The target is a stress-response A/B barrel domain-containing protein from Bacillota.

Target sequence (residues cited without a prefix): MVKHIVLWKLKKAQSDNAAGIAASLRSRFKALLGIVDGLTAIDVGVNYNGGEYDLCLVADFTDKKAQEAYQTHPEHLKIKELVHQVICGRTSFDYEYTA

Starting antibody Fv (heavy chain H: and light chain L:, each numbered sequentially): VH: EVQLVESGGGLVQPGGSLRLSCAASGFTISFPIMNWVRQAPGKGLEWVGEIFNLPPSITTHYAESVKGRFTISRDDSKNSLYLQMNSLKTEDTAVYYCARLGSLYSLPEGELGAEDPWGQGTTVTVSS VL: DIVMTQTPLSLSVTPGQPASISCKSSQSVLGDGDINFLNWVLQKPGQSPQRLIYEASNRDSGVPDRFSGSGSGTDFTLKISRVEAEDVGVYYCMQDEYYSTFGQGTKLEIK

Predicted starting complex, target first:
Amino acid sequence: MVKHIVLWKLKKAQSDNAAGIAASLRSRFKALLGIVDGLTAIDVGVNYNGGEYDLCLVADFTDKKAQEAYQTHPEHLKIKELVHQVICGRTSFDYEYTA
Amino acid sequence: EVQLVESGGGLVQPGGSLRLSCAASGFTISFPIMNWVRQAPGKGLEWVGEIFNLPPSITTHYAESVKGRFTISRDDSKNSLYLQMNSLKTEDTAVYYCARLGSLYSLPEGELGAEDPWGQGTTVTVSS
Amino acid sequence: DIVMTQTPLSLSVTPGQPASISCKSSQSVLGDGDINFLNWVLQKPGQSPQRLIYEASNRDSGVPDRFSGSGSGTDFTLKISRVEAEDVGVYYCMQDEYYSTFGQGTKLEIK
Repeated sequence: MVKHIVLWKLKKAQSDNAAGIAASLRSRFKALLGIVDGLTAIDVGVNYNGGEYDLCLVADFTDKKAQEAYQTHPEHLKIKELVHQVICGRTSFDYEYTA
Repeated sequence: EVQLVESGGGLVQPGGSLRLSCAASGFTISFPIMNWVRQAPGKGLEWVGEIFNLPPSITTHYAESVKGRFTISRDDSKNSLYLQMNSLKTEDTAVYYCARLGSLYSLPEGELGAEDPWGQGTTVTVSS
Repeated sequence: DIVMTQTPLSLSVTPGQPASISCKSSQSVLGDGDINFLNWVLQKPGQSPQRLIYEASNRDSGVPDRFSGSGSGTDFTLKISRVEAEDVGVYYCMQDEYYSTFGQGTKLEIK
């Protein structure tokens, strides 16, 4: 199993709209379930507890190959393009685990 | 690729109204942020306003020179962006462009240097 | 609002010689990871604007490597290592960290 975690910082112009942006992105990313092979869970959350980042994506994959295929999947790339118009910061962390 | 075509320009008297349209030619507008930019004769580019459209989040923001007079809207079913211009002034005379504008935040694992398309522009003339 | 100030406003260059345009912002346009939300846009005579540089230093597709952008925070420079006749036009810097704002433009002419 693979956990994929991404943190996003919104551009200044969009920083007051984290909840609305998260709701839209959550819906779009959840639509990848059943389309992207090996994607087993995905969600988008709003940071409530301070710090540098505004949004978090958490996704689960069956294995590393599934996570790698997700990175270049056409339906994921459409969402990535939307995200990259509104963010000014991103960091990620991937780890393996046993379910 | 998105190709943008502006229309609806023309001659109008001060105090009048015009509605500009921007349509993707042969493509779907899918960008969450779209802008209007204008250029007065012999002058530089001036940002007019932005619409942010990532439903359920929809917001607009305008330059102070047009706030309260101009309204940006978007109709995704018609693949179109609009600029409603009311209470027009002679200083609103310009070529009007629609554009996505702006940088995509690039990633080491992604090569997102997406195109920044501009239309051909539509001319608005405000004079007595 | 973030005010963008360009210098010079006009530039006359002999073909083959370098050119340099400065852009200063009233506030920092630096985001995380040293990403600057600063763009360079060229409007050739009789044409619509087109982006040349994004994130201060990245060339758009099809832009010749004689164009280079540099700078960070509030101070930015566009350089053309060898000016060609096709480079004639008006160059704008534009920030997109807080909505969008253009510089006044720099007109480049060949002499």

All structures and binding effects described here are predicted by computation, and none is an experimental measurement.

The first variant carries H:L112P in CDR-H3, and predicted binding is unchanged from the starting design, which serves as the reference until a variant betters it. The leucine rests against target K80, whereas the proline makes no lasting contact. Proline also restricts the backbone, yet neither that restriction nor the missing contact has an evident cost, which suggests that this contact with K80 contributes little. The reference keeps its leucine.

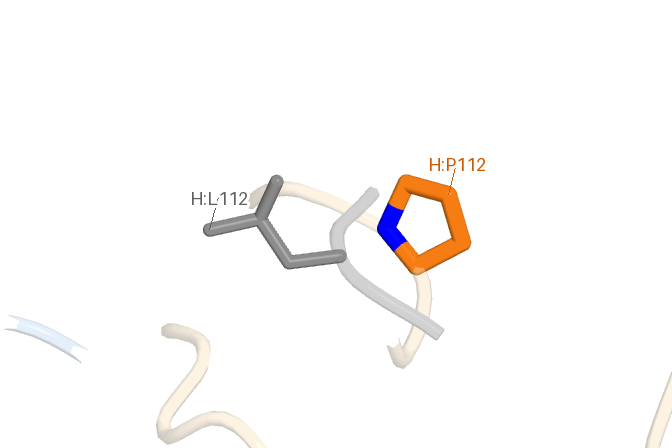
H:L112P is shown with the old binder laid onto the new pose and no target residue near enough to draw; in close-ups the old side chain is gray, the new one orange and target residues blue. Dashes in these pictures mark polar contacts in a single prediction; a bond that most other predictions lack is treated as absent in the text.

With H:L104R, also in CDR-H3, predicted binding is again unchanged. Leucine lies against target H84 and Q85. Arginine keeps only Q85, and the contact between H:L112 and K80 disappears as well. The long hydrocarbon stem of arginine may stand in for part of the leucine, but its charged tip forms no salt bridge. The replacement is not carried forward.

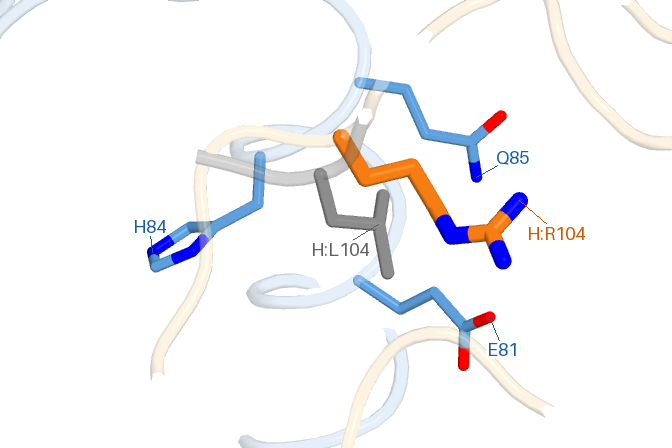
H:L104R is shown with target E81, H84 and Q85.

Shortening an acidic side chain in the same loop, H:E109D, leaves predicted binding about where it was. Neither glutamate nor aspartate engages the target consistently from this position. Elsewhere, H:R100 gains a salt bridge to target E81, without a net benefit. One possible reason is that exposed charges must give up favorable interactions with water in order to pair. H:E109 stays.

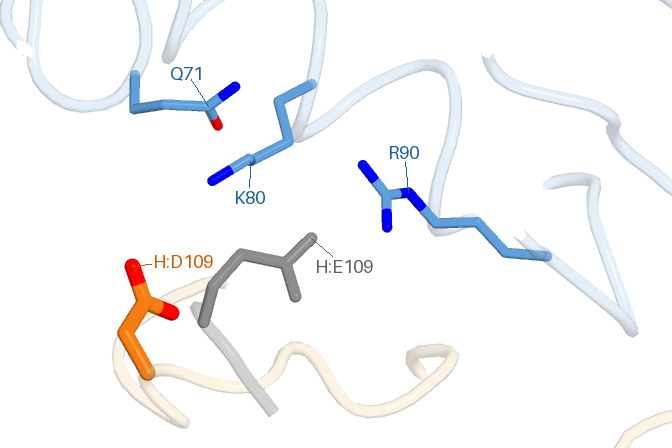
H:E109D is shown with target Q71, K80 and R90.

Predicted binding is unchanged by H:I33N in CDR-H1. The isoleucine only grazes target Q14, Q85 and V86, and the asparagine stays in similarly faint contact with the two glutamines. An amide could in principle hydrogen-bond to either of them, but no such bond appears. The side chain seems too lightly engaged for its polarity to matter, and the reference remains the starting design.

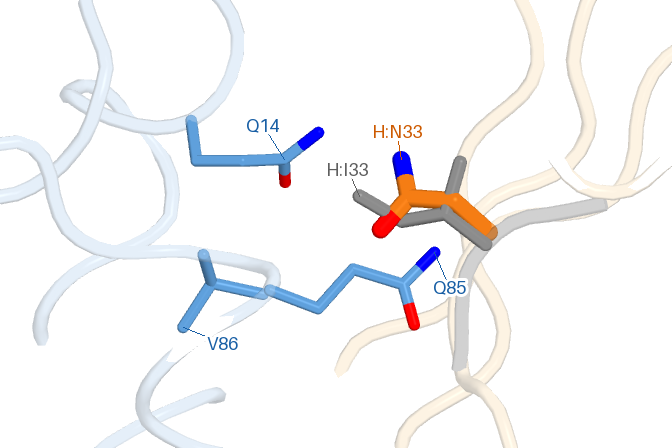
H:I33N is shown with target Q14, Q85 and V86.

The next variant places H:E111F in CDR-H3, and predicted binding is greatly improved. The glutamate has no regular partner on the target, while the phenylalanine settles against L77 and E81, about one turn apart on a helix. H:L104 also comes into contact with E81. Some interactions are given up: the backbone hydrogen bond from H:S103 to K11, and the contacts of H:Y105 with R90 and H:L112 with K80.

A plausible reading is that the ring covers the target's leucine and the nonpolar part of E81, while the replacement also removes a negative charge from the neighborhood of that acidic residue. This variant cannot separate the two effects. It becomes the reference.

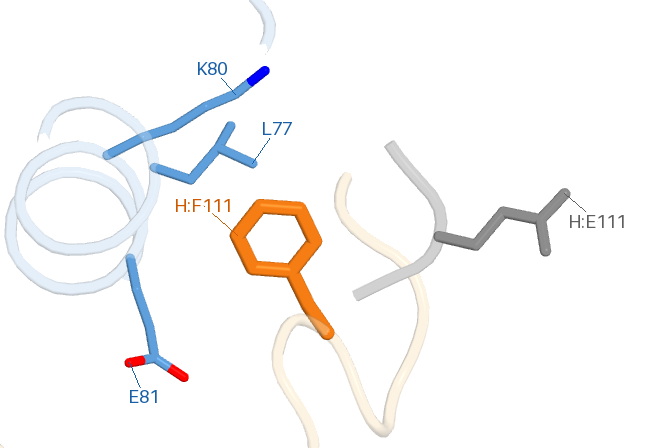
H:E111F is shown with target L77, K80 and E81, with the old binder laid onto the new pose.

In CDR-L3, L:E97L improves predicted binding over this new reference. The glutamate merely brushes target K11, K12, A13 and C88. The leucine sits against C88, and its main chain forms a hydrogen bond with the main chain of K12. Since that bond uses no side-chain atoms, leucine presumably helps by letting the loop lie closer, where a charged group would be costly to bury.

Other contacts appear with it: a backbone hydrogen bond between H:I33 and Q85, a contact between H:R100 and Q85, and a hydrogen bond between L:D32 and Y53. The benefit may therefore be spread across both chains. L:L97 joins H:F111 in the reference.

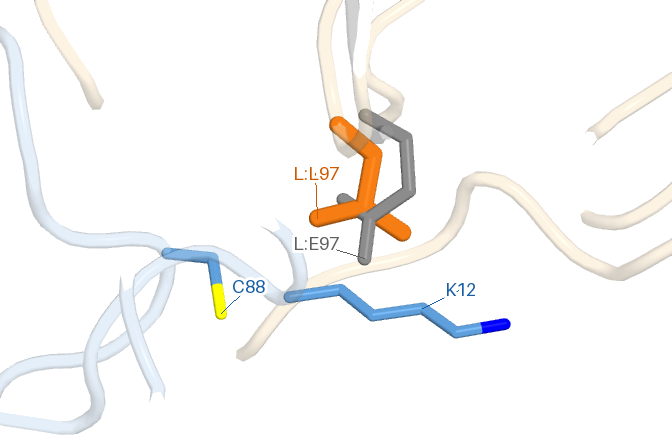
L:E97L is shown with target K12 and C88.

H:S30M, in CDR-H1, makes no appreciable difference to predicted binding. Serine is just within reach of target L82, but the longer methionine finds no stable contact, and H:L54 loses its contact with S24. Extra hydrophobic surface is unlikely to help unless it actually meets the target. The serine is retained.

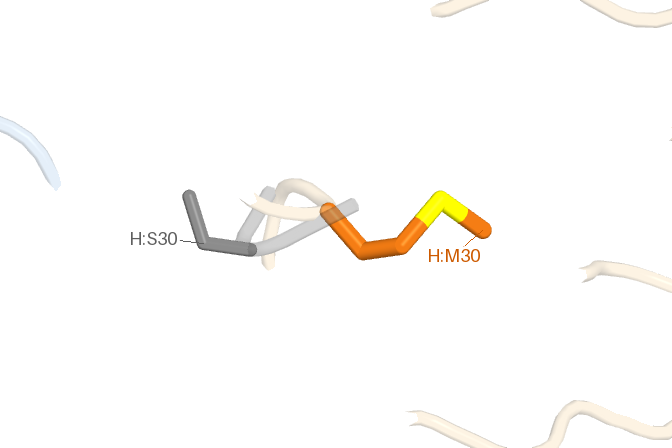
H:S30M is shown with no target residue near enough to draw.

One position along, H:F31L gives improved predicted binding. Phenylalanine contacts only target Q85, whereas leucine reaches E81, L82 and Q85, although H:R100 loses its own contact with Q85. The smaller, branched side chain probably fits this face of the helix better than a flat ring does, and it brings nonpolar surface to L82. Shape can evidently matter more than size. The replacement is added to the reference.

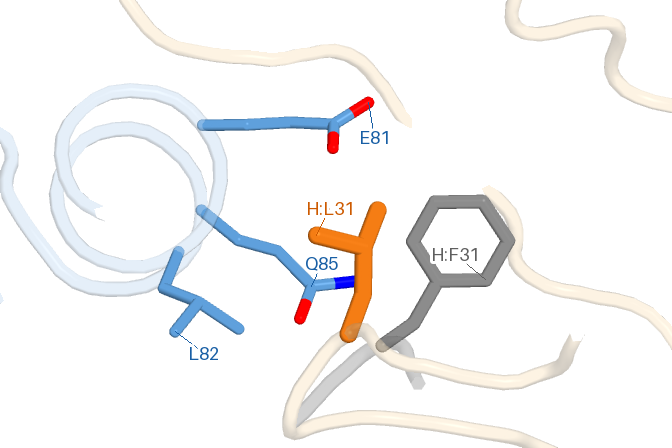
H:F31L is shown with target E81, L82 and Q85.

For H:L54I in CDR-H2, predicted binding is unchanged. Both isomers lie against target I21 and S24. Isoleucine also reaches L82, while nearby H:S57 loses contact with G20. Moving the branch point appears to redistribute the packing without improving it overall, so the reference keeps H:L54.

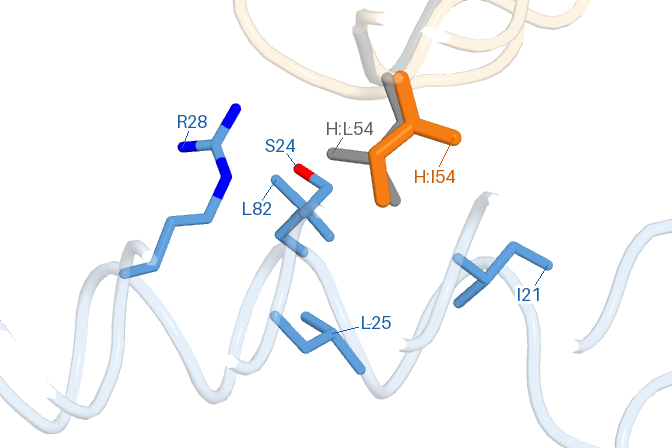
H:L54I is shown with target I21, S24, L25, R28 and L82.

Another CDR-H2 variant, H:F52L, also leaves predicted binding essentially unchanged. The phenylalanine spans target Q14, I21 and V86, and leucine retains only Q14. H:L31 also loses its contact with Q85. Giving up the hydrophobic partners I21 and V86 might be expected to carry a penalty, and the contacts do not explain why none shows. H:F52 remains in place.

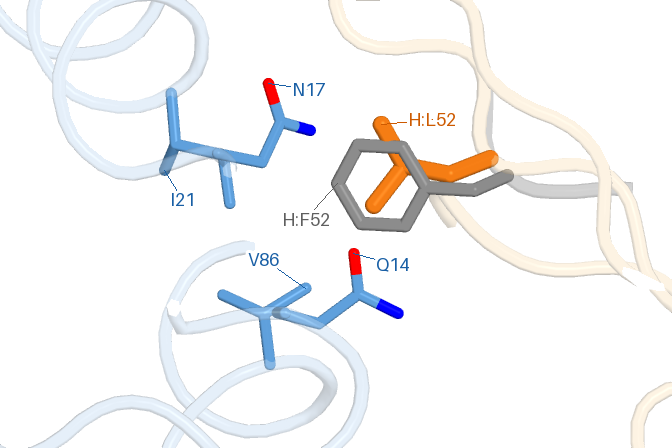
H:F52L is shown with target Q14, N17, I21 and V86.

With L:D96T in CDR-L3, predicted binding is sharply reduced. Aspartate holds target K11 through both a salt bridge and a backbone hydrogen bond. Threonine, which is polar but uncharged, makes neither and only skims the lysine. The losses extend to the heavy chain, where H:L31 parts from L82 and Q85, and H:L104 from H84. This pattern suggests that the interaction with K11 helps position the whole Fv. The variant is set aside.

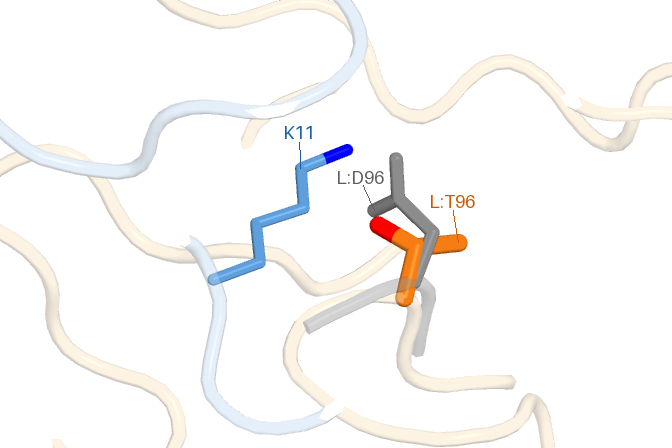
L:D96T is shown with target K11.

A different replacement at that position, L:D96W, also reduces predicted binding by a large margin. Tryptophan preserves the backbone hydrogen bond to target K11 but cannot form the salt bridge. H:L31 again loses L82 and Q85, while H:L104 trades its contact with Q85 for backbone hydrogen bonds to H84 and a contact with I87. Those gains do not compensate. A small polar residue and a large aromatic one both fare badly here, so the likeliest common cause is the missing negative charge. The reference keeps L:D96.

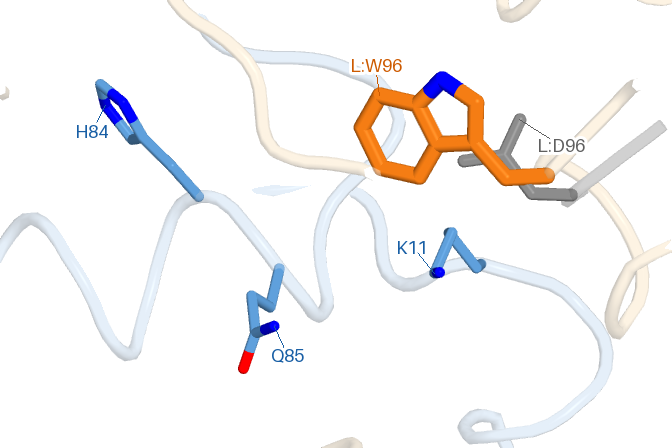
L:D96W is shown with target K11, H84 and Q85.

Back in CDR-H2, H:P56T has no clear effect on predicted binding. Proline rests against target A23 and S24. Threonine keeps A23 and hydrogen-bonds to the backbone of G20, and H:L54 gains a contact with L82. Against this, H:P55 loses its backbone hydrogen bond to S24, and H:P32 loses contact with Q85. The gains and losses seem to cancel, and the proline stays.

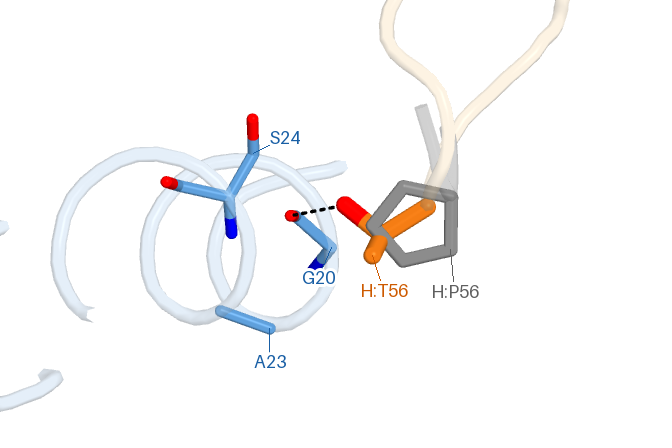
H:P56T is shown with target G20, A23 and S24.

The CDR-L3 replacement L:Y99L improves predicted binding. Tyrosine and leucine both contact target A13, so the local contacts do not account for the result. The differences lie elsewhere: H:L54 leaves I21, meets L25 and R28, and gains a backbone hydrogen bond to S24, while H:L31 loses Q85. The smaller side chain may let the Fv settle a little differently on the target.

L:D96 also loses its backbone hydrogen bond to K11 while keeping the salt bridge, which fits the idea that charge is what matters at that position. This variant becomes the reference.

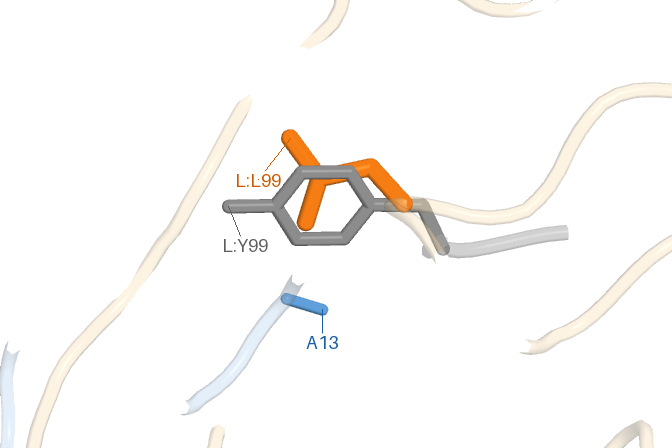
L:Y99L is shown with target A13.

With H:F52M in CDR-H2, predicted binding is unchanged. Methionine preserves the ring's contacts with target Q14 and I21 but not with V86, and H:L54 picks up L82. Taken with the earlier leucine variant, this suggests that the position accepts several sizable hydrophobic side chains and does not require an aromatic ring. The replacement is not adopted.

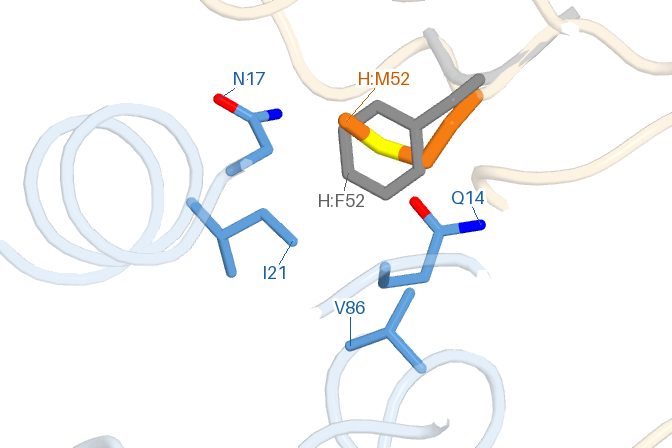
H:F52M is shown with target Q14, N17, I21 and V86.

The best design overall combines H:F31L, H:E111F, L:E97L and L:Y99L. Its predicted binding is greatly improved over the starting design, and its interface is modelled with confidence.

Final sequence: VH: EVQLVESGGGLVQPGGSLRLSCAASGFTISLPIMNWVRQAPGKGLEWVGEIFNLPPSITTHYAESVKGRFTISRDDSKNSLYLQMNSLKTEDTAVYYCARLGSLYSLPEGFLGAEDPWGQGTTVTVSS VL: DIVMTQTPLSLSVTPGQPASISCKSSQSVLGDGDINFLNWVLQKPGQSPQRLIYEASNRDSGVPDRFSGSGSGTDFTLKISRVEAEDVGVYYCMQDLYLSTFGQGTKLEIK

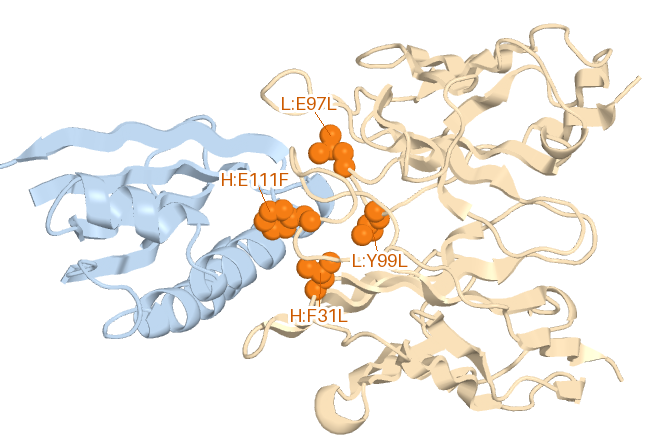
The whole final complex is shown with the target in pale blue, the binder in pale orange and the side chains that differ from the start as orange spheres.

Against this target, the predictions favor a binder that pairs a well-placed negative charge with hydrophobic side chains of suitable shape. The charge is the aspartate at L:96, opposite target K11. Beside it, leucine is preferred to glutamate at L:97, where it meets K11, K12 and C88 and makes main-chain hydrogen bonds with K12 and A13. Leucine is also preferred to tyrosine at L:99, against A13. Along the target helix that carries L77, E81 and L82, the favored choices are phenylalanine over glutamate at H:111 and leucine over phenylalanine at H:31.

The modelled interface also includes main-chain hydrogen bonds from H:Y105 to H84 and from L:D32 to C88, hydrogen bonds from H:E50 to Q14 and from H:S57 to N17, and L:F37 against K11 and C88. No variant alters these binder residues, so their side-chain needs remain untested. CDR-H2 allows some latitude, with phenylalanine, leucine or methionine at H:52, leucine or isoleucine at H:54, and proline or threonine at H:56. The replacements tried at H:30, H:33, H:104, H:109 and H:112 offer no predicted gain. What the predictions argue against is leaving unpaired glutamates at H:111 and L:97 and, especially, giving up the acidic side chain that pairs with target K11.